The surface covered by this nanobody lay on the PLAT domain of mouse arachidonate 12-lipoxygenase, 12R-type, where loops bearing aromatic and charged side chains meet a stretch of strand. All structures and binding outcomes here were predicted by computation, and none was measured.

Target sequence: ATYKVKVATGTDFFSGTLDSISLTIVGTQGESHKQRLNHFGRDFATGAVDDYTVQCQQDLGELIIIRLHKEPHSFLAKDPWYCNYVQICAPDCRVYHFPAYQWMDGYETLALREATGK

Starting nanobody: DVQLVESGGGLVQAGGSLRLSCAASGFTLIDYRMYWGRQAPGKGREWVSGIRAGYDDKAYASSVKGRFTISRDNAKNTLYLQMNNLKPEDTALYYCVKMELGYDDDTGLYEPVYYWGQGTQVTVSS

Predicted structure:
Amino acid sequence: ATYKVKVATGTDFFSGTLDSISLTIVGTQGESHKQRLNHFGRDFATGAVDDYTVQCQQDLGELIIIRLHKEPHSFLAKDPWYCNYVQICAPDCRVYHFPAYQWMDGYETLALREATGK
Amino acid sequence: DVQLVESGGGLVQAGGSLRLSCAASGFTLIDYRMYWGRQAPGKGREWVSGIRAGYDDKAYASSVKGRFTISRDNAKNTLYLQMNNLKPEDTALYYCVKMELGYDDDTGLYEPVYYWGQGTQVTVSS
């Protein structure tokens, strides 16, 4: 099953990161493997809305939670990231929203619940 | 103790140049995001430029892009702002700023904490 993922990075100076970001998607029917979000060019630049394709072996059903995993790019200093949101388009074209609007400082995992609009 | 001491300000005619310096002590400058901010008379503070921790990635406000250059000298633990083609609207008190994230136990979130120097005055005459 193919999921289309948008990741929006904050717009203030240095909201972006050079550290690695991986994604786990959790649905009612299962979880994805952790997958590094990587495309041509720079990932997670300040003000960017990056598009990724994430392949899962099975349909995950209704999406509930995602986890963002921040990992070192190199052995240089940690590089904080301000994530605005993640948006996921499921294979059935249903769109799920995962607001963050927060910093990830070190090498950590951030869990985000799917928003209902409330 | 974190200390940020700015210098190099002064009076300059429009079209001129100045180089600001910020001597940092109490921390290793390359490990932190560093900024230049400014406050013009009768206005709020605004960000001018920034430089990323560990790398030479740089950012600039649109009003100064192409005219100002941020840099650092890690051996001297000093941050610089080269200001070229200065305009009267660049007149302001210029601040060196260190940023770090502090953990807020109440929210469970990291929030930015900024350390500001005392500033150095730049005055651009027409």

Residues were numbered sequentially along each chain, without an antibody numbering scheme.

The first candidate carried Y55W and K58M in CDR2. Y55 had rested against target L18 and L76 and hydrogen-bonded to S74, while K58 only grazed target F14. The model suggested that the pair left affinity about where it was, and the starting nanobody remained the working design. W55 kept both leucine contacts without the hydrogen bond, so that bond may have mattered little. M58 stayed peripheral.

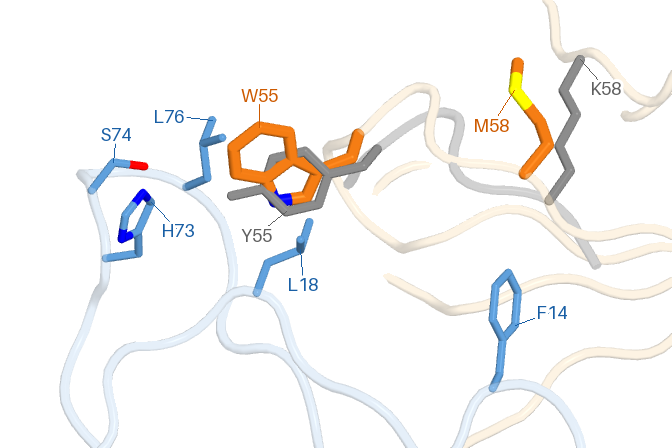
Y55W and K58M near target F14, L18, S74 and L76, with old side chains gray, new ones orange and target residues blue. Each close-up shows one of several predicted models, with close polar atoms joined by dashes; the text follows the consensus of the predictions, so the two can differ.

Next came G102A and L109R in CDR3. Binder G102 had no steady contact, and L109 lay against target Q102. Judged against the working design, the pair conferred improved predicted binding and was kept. R109 still met Q102, and A102 remained out of contact. Binder R33 gained target W103, while R52 lost its packing against target D79 and Y55 its bond to S74. Alanine may have steadied the loop, or arginine suited a polar neighbor, but the swaps were not separated.

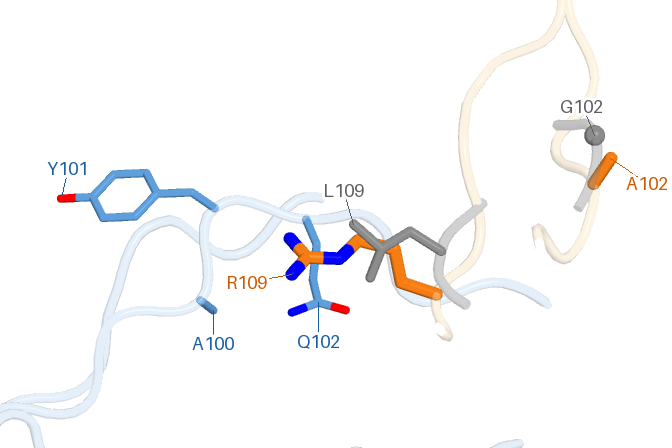
L109R and G102A beside target A100, Y101 and Q102.

D56P in CDR2 was paired with Y110N in CDR3. D56 had made no lasting contact, and Y110 leaned on target D105. This candidate was predicted to bind better and became the working design. N110 lay against target W103 and hydrogen-bonded to its backbone and to E108. P56 stayed off the target. Either the new polar contacts or a stiffer CDR2 could have helped.

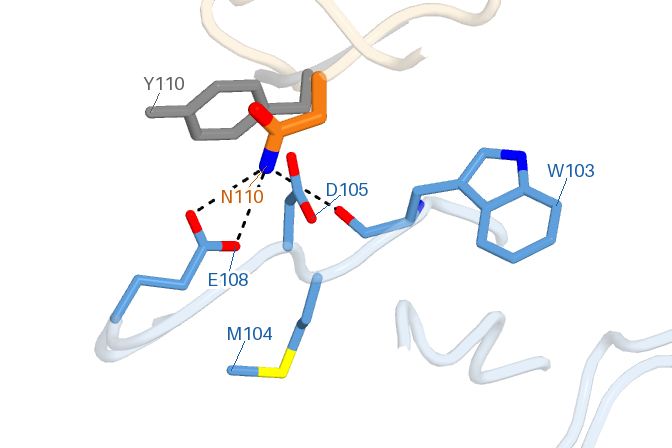
Y110N among target W103, M104, D105 and E108.

G50L and Y55W followed, both in CDR2. G50 skimmed target F13 and F14, and Y55 by then touched target H73 and hydrogen-bonded to H73 and S74. The variant behaved in the model as a severely compromised binder and was dropped. No reliable complex emerged. Since tryptophan had been tolerated earlier, albeit in another background, crowding by leucine near the phenylalanines seemed the likelier cause.

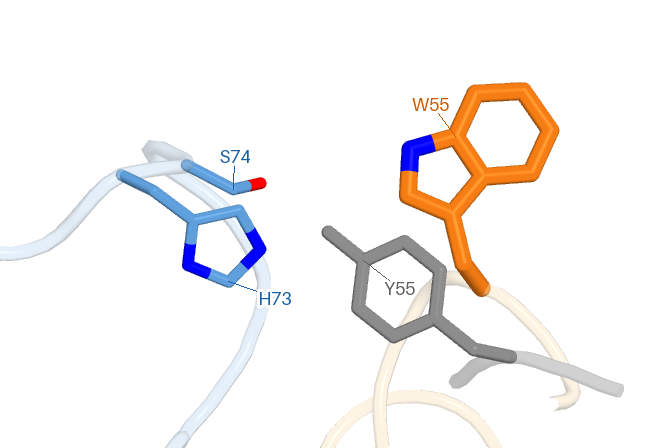
Y55W near target H73 and S74.

Another candidate combined Y55N with L101E. Y55 had its contacts with target H73 and S74, and binder L101, in CDR3, nestled against target P80, W103 and D105. The model suggested far lower affinity, and both swaps were discarded. The binder could not be placed with confidence. Glutamate would plausibly have fared poorly against nonpolar rings and beside an aspartate, though losing the tyrosine ring may also have hurt.

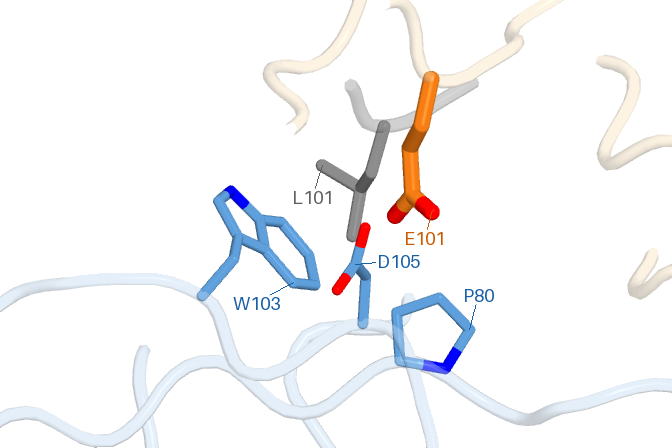
L101E beside target P80, W103 and D105.

A53P in CDR2 came with the reversion N110Y. A53 brushed target A77 and K78, while N110 held its bonds to the target's W103 backbone and E108. The pair conferred improved predicted binding over the working design and was carried forward. Y110 returned to target D105 without those bonds, P53 made no steady contact, and binder R33 lost its packing against target F14. The contacts did not explain the gain. Position 110 had now gone both ways in improved candidates, hinting that the accompanying prolines helped by shaping CDR2.

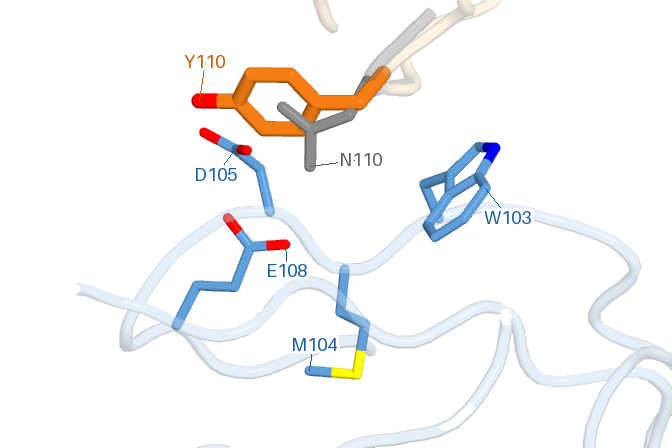
N110Y among target W103, M104, D105 and E108.

R33H, P56M and D57N were tried together. R33, in CDR1, hydrogen-bonded to the backbone of target F14 and lay against P80 and W103. P56 grazed target F14 and R42, and D57 grazed F14. Relative to the working design, this candidate was predicted to bind much worse and was set aside. Its placement was too uncertain to read contacts. Histidine may have lacked arginine's reach, although the CDR2 swaps could have contributed.

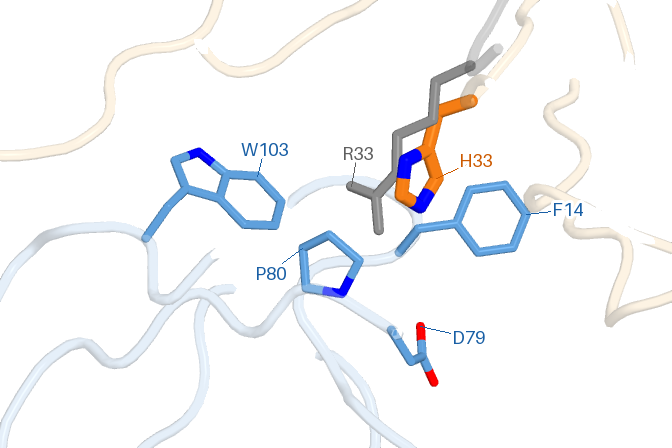
R33H near target F14, D79, P80 and W103.

The next swaps were I51L in CDR2 and Y110W and V113I in CDR3. I51 was at the fringe of target F14, Y110 rested on target D105, and V113 had no regular partner. The variant behaved as an improved binder in the prediction and became the working design. W110 kept D105 and added a hydrogen bond to target E108, as an indole NH can. L51 and I113 remained peripheral, while binder Y55 gained contact with target D79 and a bond to the A77 backbone. These additions offered a plausible reason, without singling out one swap.

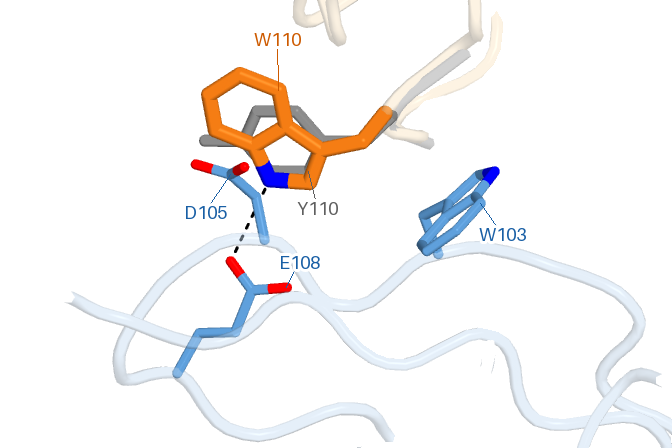
Y110W beside target W103, D105 and E108.

Y35M in CDR1 was combined with L101S and W110I. Y35 had lain against target F13 and F14, L101 against target P80, W103 and D105, and W110 against D105 while bonding to E108. The model suggested that affinity fell far below that of the working design, which was retained. M35 kept only F14, S101 kept only D105, now with a hydrogen bond, and I110 hardly reached the target. Binder R33 also left target W103. New bonds from R33 and R52 to the target's G16 backbone apparently could not offset so much lost packing.

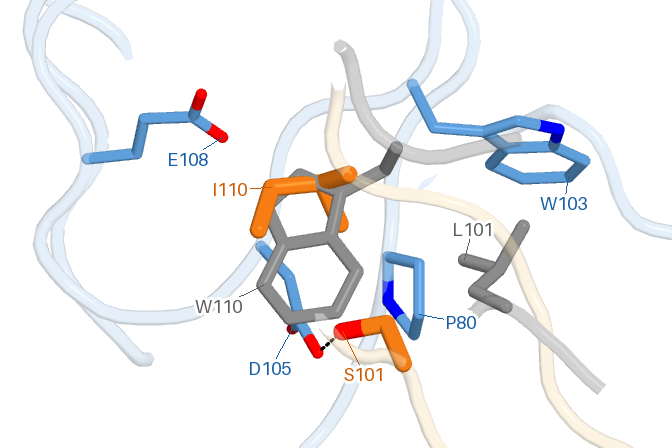
L101S and W110I near target P80, W103, D105 and E108.

R52H and W110V came next. R52, in CDR2, lay along target F14 and formed a salt bridge with D79, while W110 met target D105 and E108. Judged against the working design, the pair conferred diminished predicted binding and was not kept. H52 retained F14 but offered D79 only a hydrogen bond. V110 touched target W103 and D105 but could not bond to E108. Weaker pairing with either acid could have accounted for the decline.

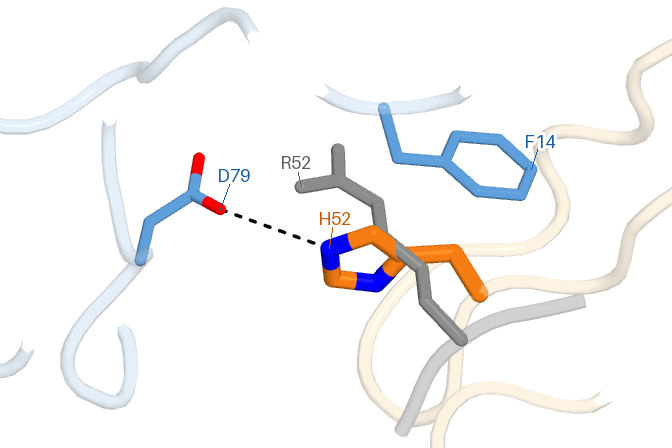
R52H beside target F14 and D79.

L51E was then paired with Y55H. L51 only skirted target F14, whereas Y55 touched target L18, L76 and D79 and bonded to the A77 backbone. This candidate was predicted to bind worse, and the working design stood. H55 kept L76 and D79 but lost L18 and the bond, consistent with a smaller ring. E51 remained marginal, though a charge at this usually inward-facing position might have unsettled the nanobody.

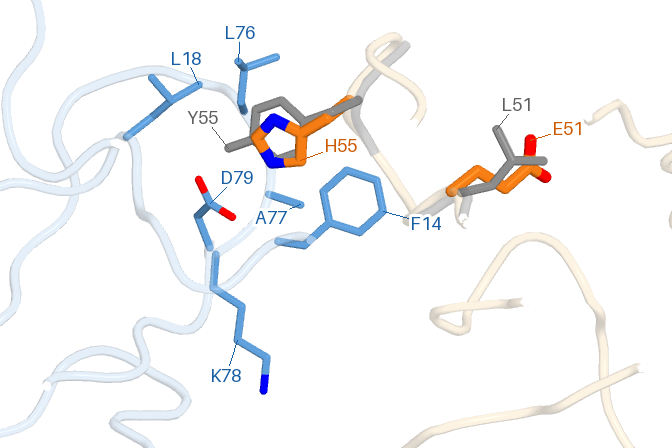
Y55H and L51E with target F14, L18, L76, A77 and D79.

L51V, R52S and K58T all fell in CDR2. L51 and K58 had brushed target F14, and R52 had covered F14 while pairing with D79. The variant behaved computationally as a badly compromised binder and was dropped. S52 scarcely reached either residue, and V51 and T58 stayed marginal. Binder P53 now met target D79, but R33 shifted away from target W103 and Y55 lost L18 and the A77 bond. Removing the salt bridge may have let the interface slip.

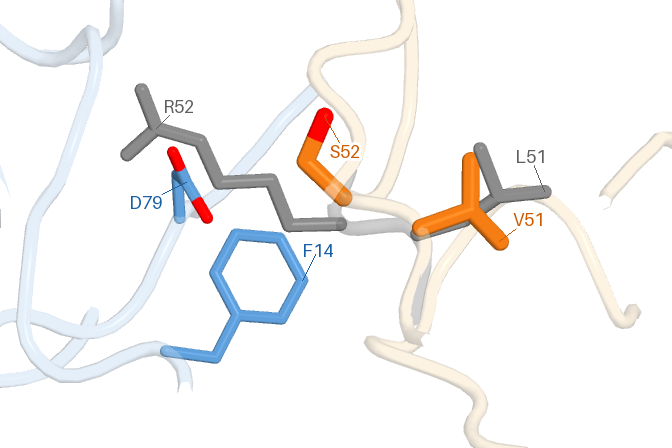
R52S and L51V near target F14 and D79, with the old binder laid onto the new pose.

R33I was combined with R109N. R33 had spanned the target's F14 backbone, P80 and W103, and R109 had rested on target Q102. The model suggested much lower affinity, so neither was adopted. I33 touched only F14, without the hydrogen bond, and N109 nearly lost Q102. Binder P112 picked up target W103, but Y55 lost target L18, A77 and D79. Both replacements seemed too short for the arginines' roles.

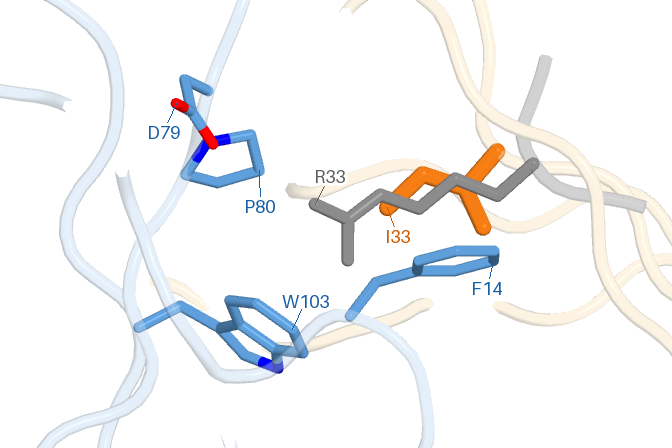
R33I near target F14, D79, P80 and W103.

A59I in CDR2 accompanied W110Y. A59 sat against target F13 and F14, and W110 lay on target D105 and bonded to E108. The pair conferred diminished predicted binding against the working design and was left behind. I59 kept both phenylalanines, and Y110 touched both acids without the hydrogen bond. That loss, or crowding by isoleucine, could have been responsible.

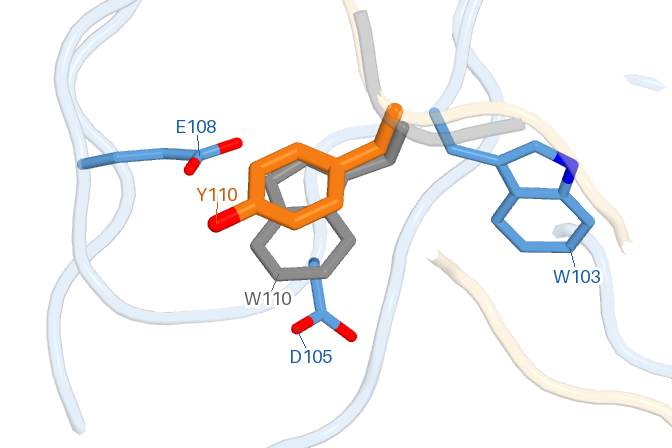
W110Y beside target W103, D105 and E108.

The reversion L51I came with R109P. L51 lay at the edge of target F14, and R109 against target Q102. Relative to the working design, this candidate was expected to bind far worse and was discarded. Both contacts persisted and binder W110 even gained target W103, so contacts gave no explanation. Isoleucine had served in earlier working designs, which cast suspicion on proline's constraint of the CDR3 backbone.

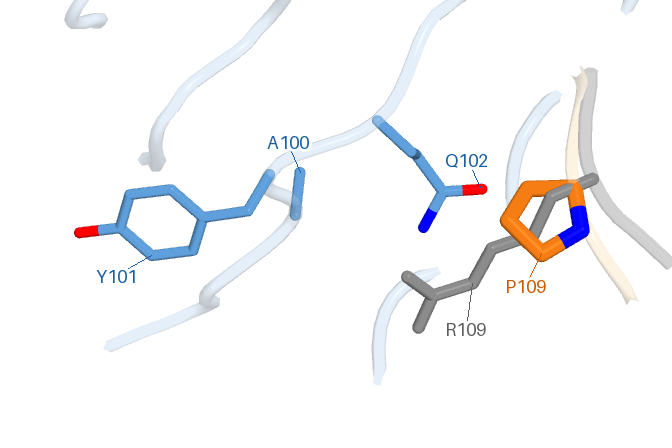
R109P beside target A100, Y101 and Q102.

R33F and L101F were tested together. R33 bonded to the target's F14 backbone and shared target P80 and W103 with L101, which also touched D105. The variant behaved in the model as a severely compromised binder and was not kept. F33 touched F14 and P80 but lost the bond and W103, while F101 kept leucine's partners. Binder P112 replaced M99 against target W103. The missing hydrogen bond or the added bulk may have spoiled the fit.

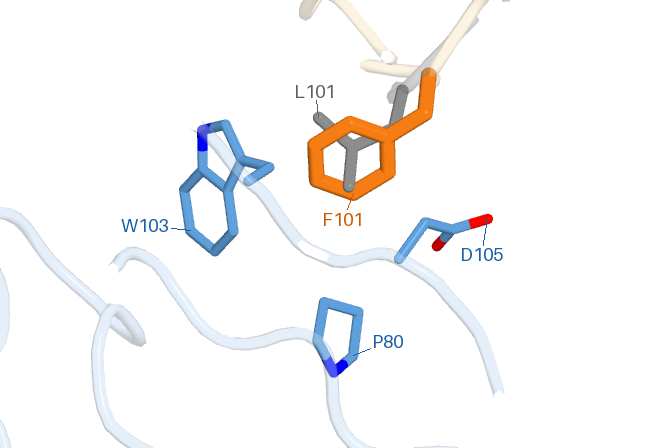
L101F among target P80, W103 and D105.

The best design overall was the one completed by I51L, Y110W and V113I, which also carried A53P, D56P, G102A and L109R. It was predicted to bind far better than the start, with a confidently modelled interface.

Final nanobody: DVQLVESGGGLVQAGGSLRLSCAASGFTLIDYRMYWGRQAPGKGREWVSGLRPGYPDKAYASSVKGRFTISRDNAKNTLYLQMNNLKPEDTALYYCVKMELAYDDDTGRWEPIYYWGQGTQVTVSS

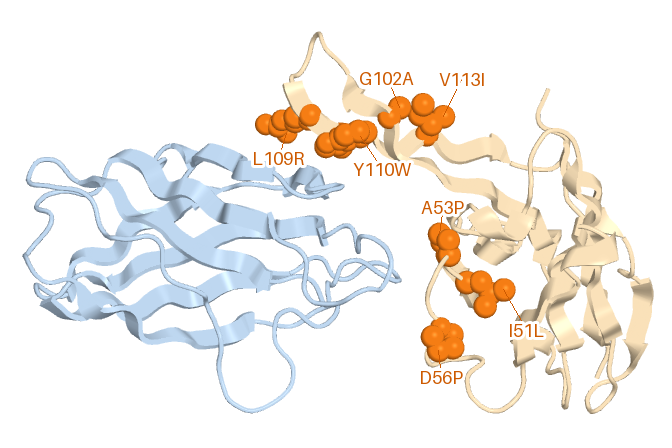
The final complex, with the target pale blue, the binder pale orange and side chains that differ from the start as orange spheres.

For this target, the predictions favored covering F13 and F14 with binder Y35, W47 and small residues at 50 and 59. They favored arginine at binder 33, to bridge the target's F14 backbone, P80 and W103, and at 52, to pair with target D79. A large aromatic at binder 55 suited target L18 and L76, and M99 and L101 suited target W103. Arginine at binder 109 lay along target Q102, and tryptophan at 110 met D105 while bonding to E108. Prolines at binder 53 and 56 accompanied gains. The predictions disfavored candidates that replaced those arginines, shrank 55, enlarged 50 or 59, charged 51, or made 101 polar or aromatic. Because every swap traveled with others, these preferences remained inferences.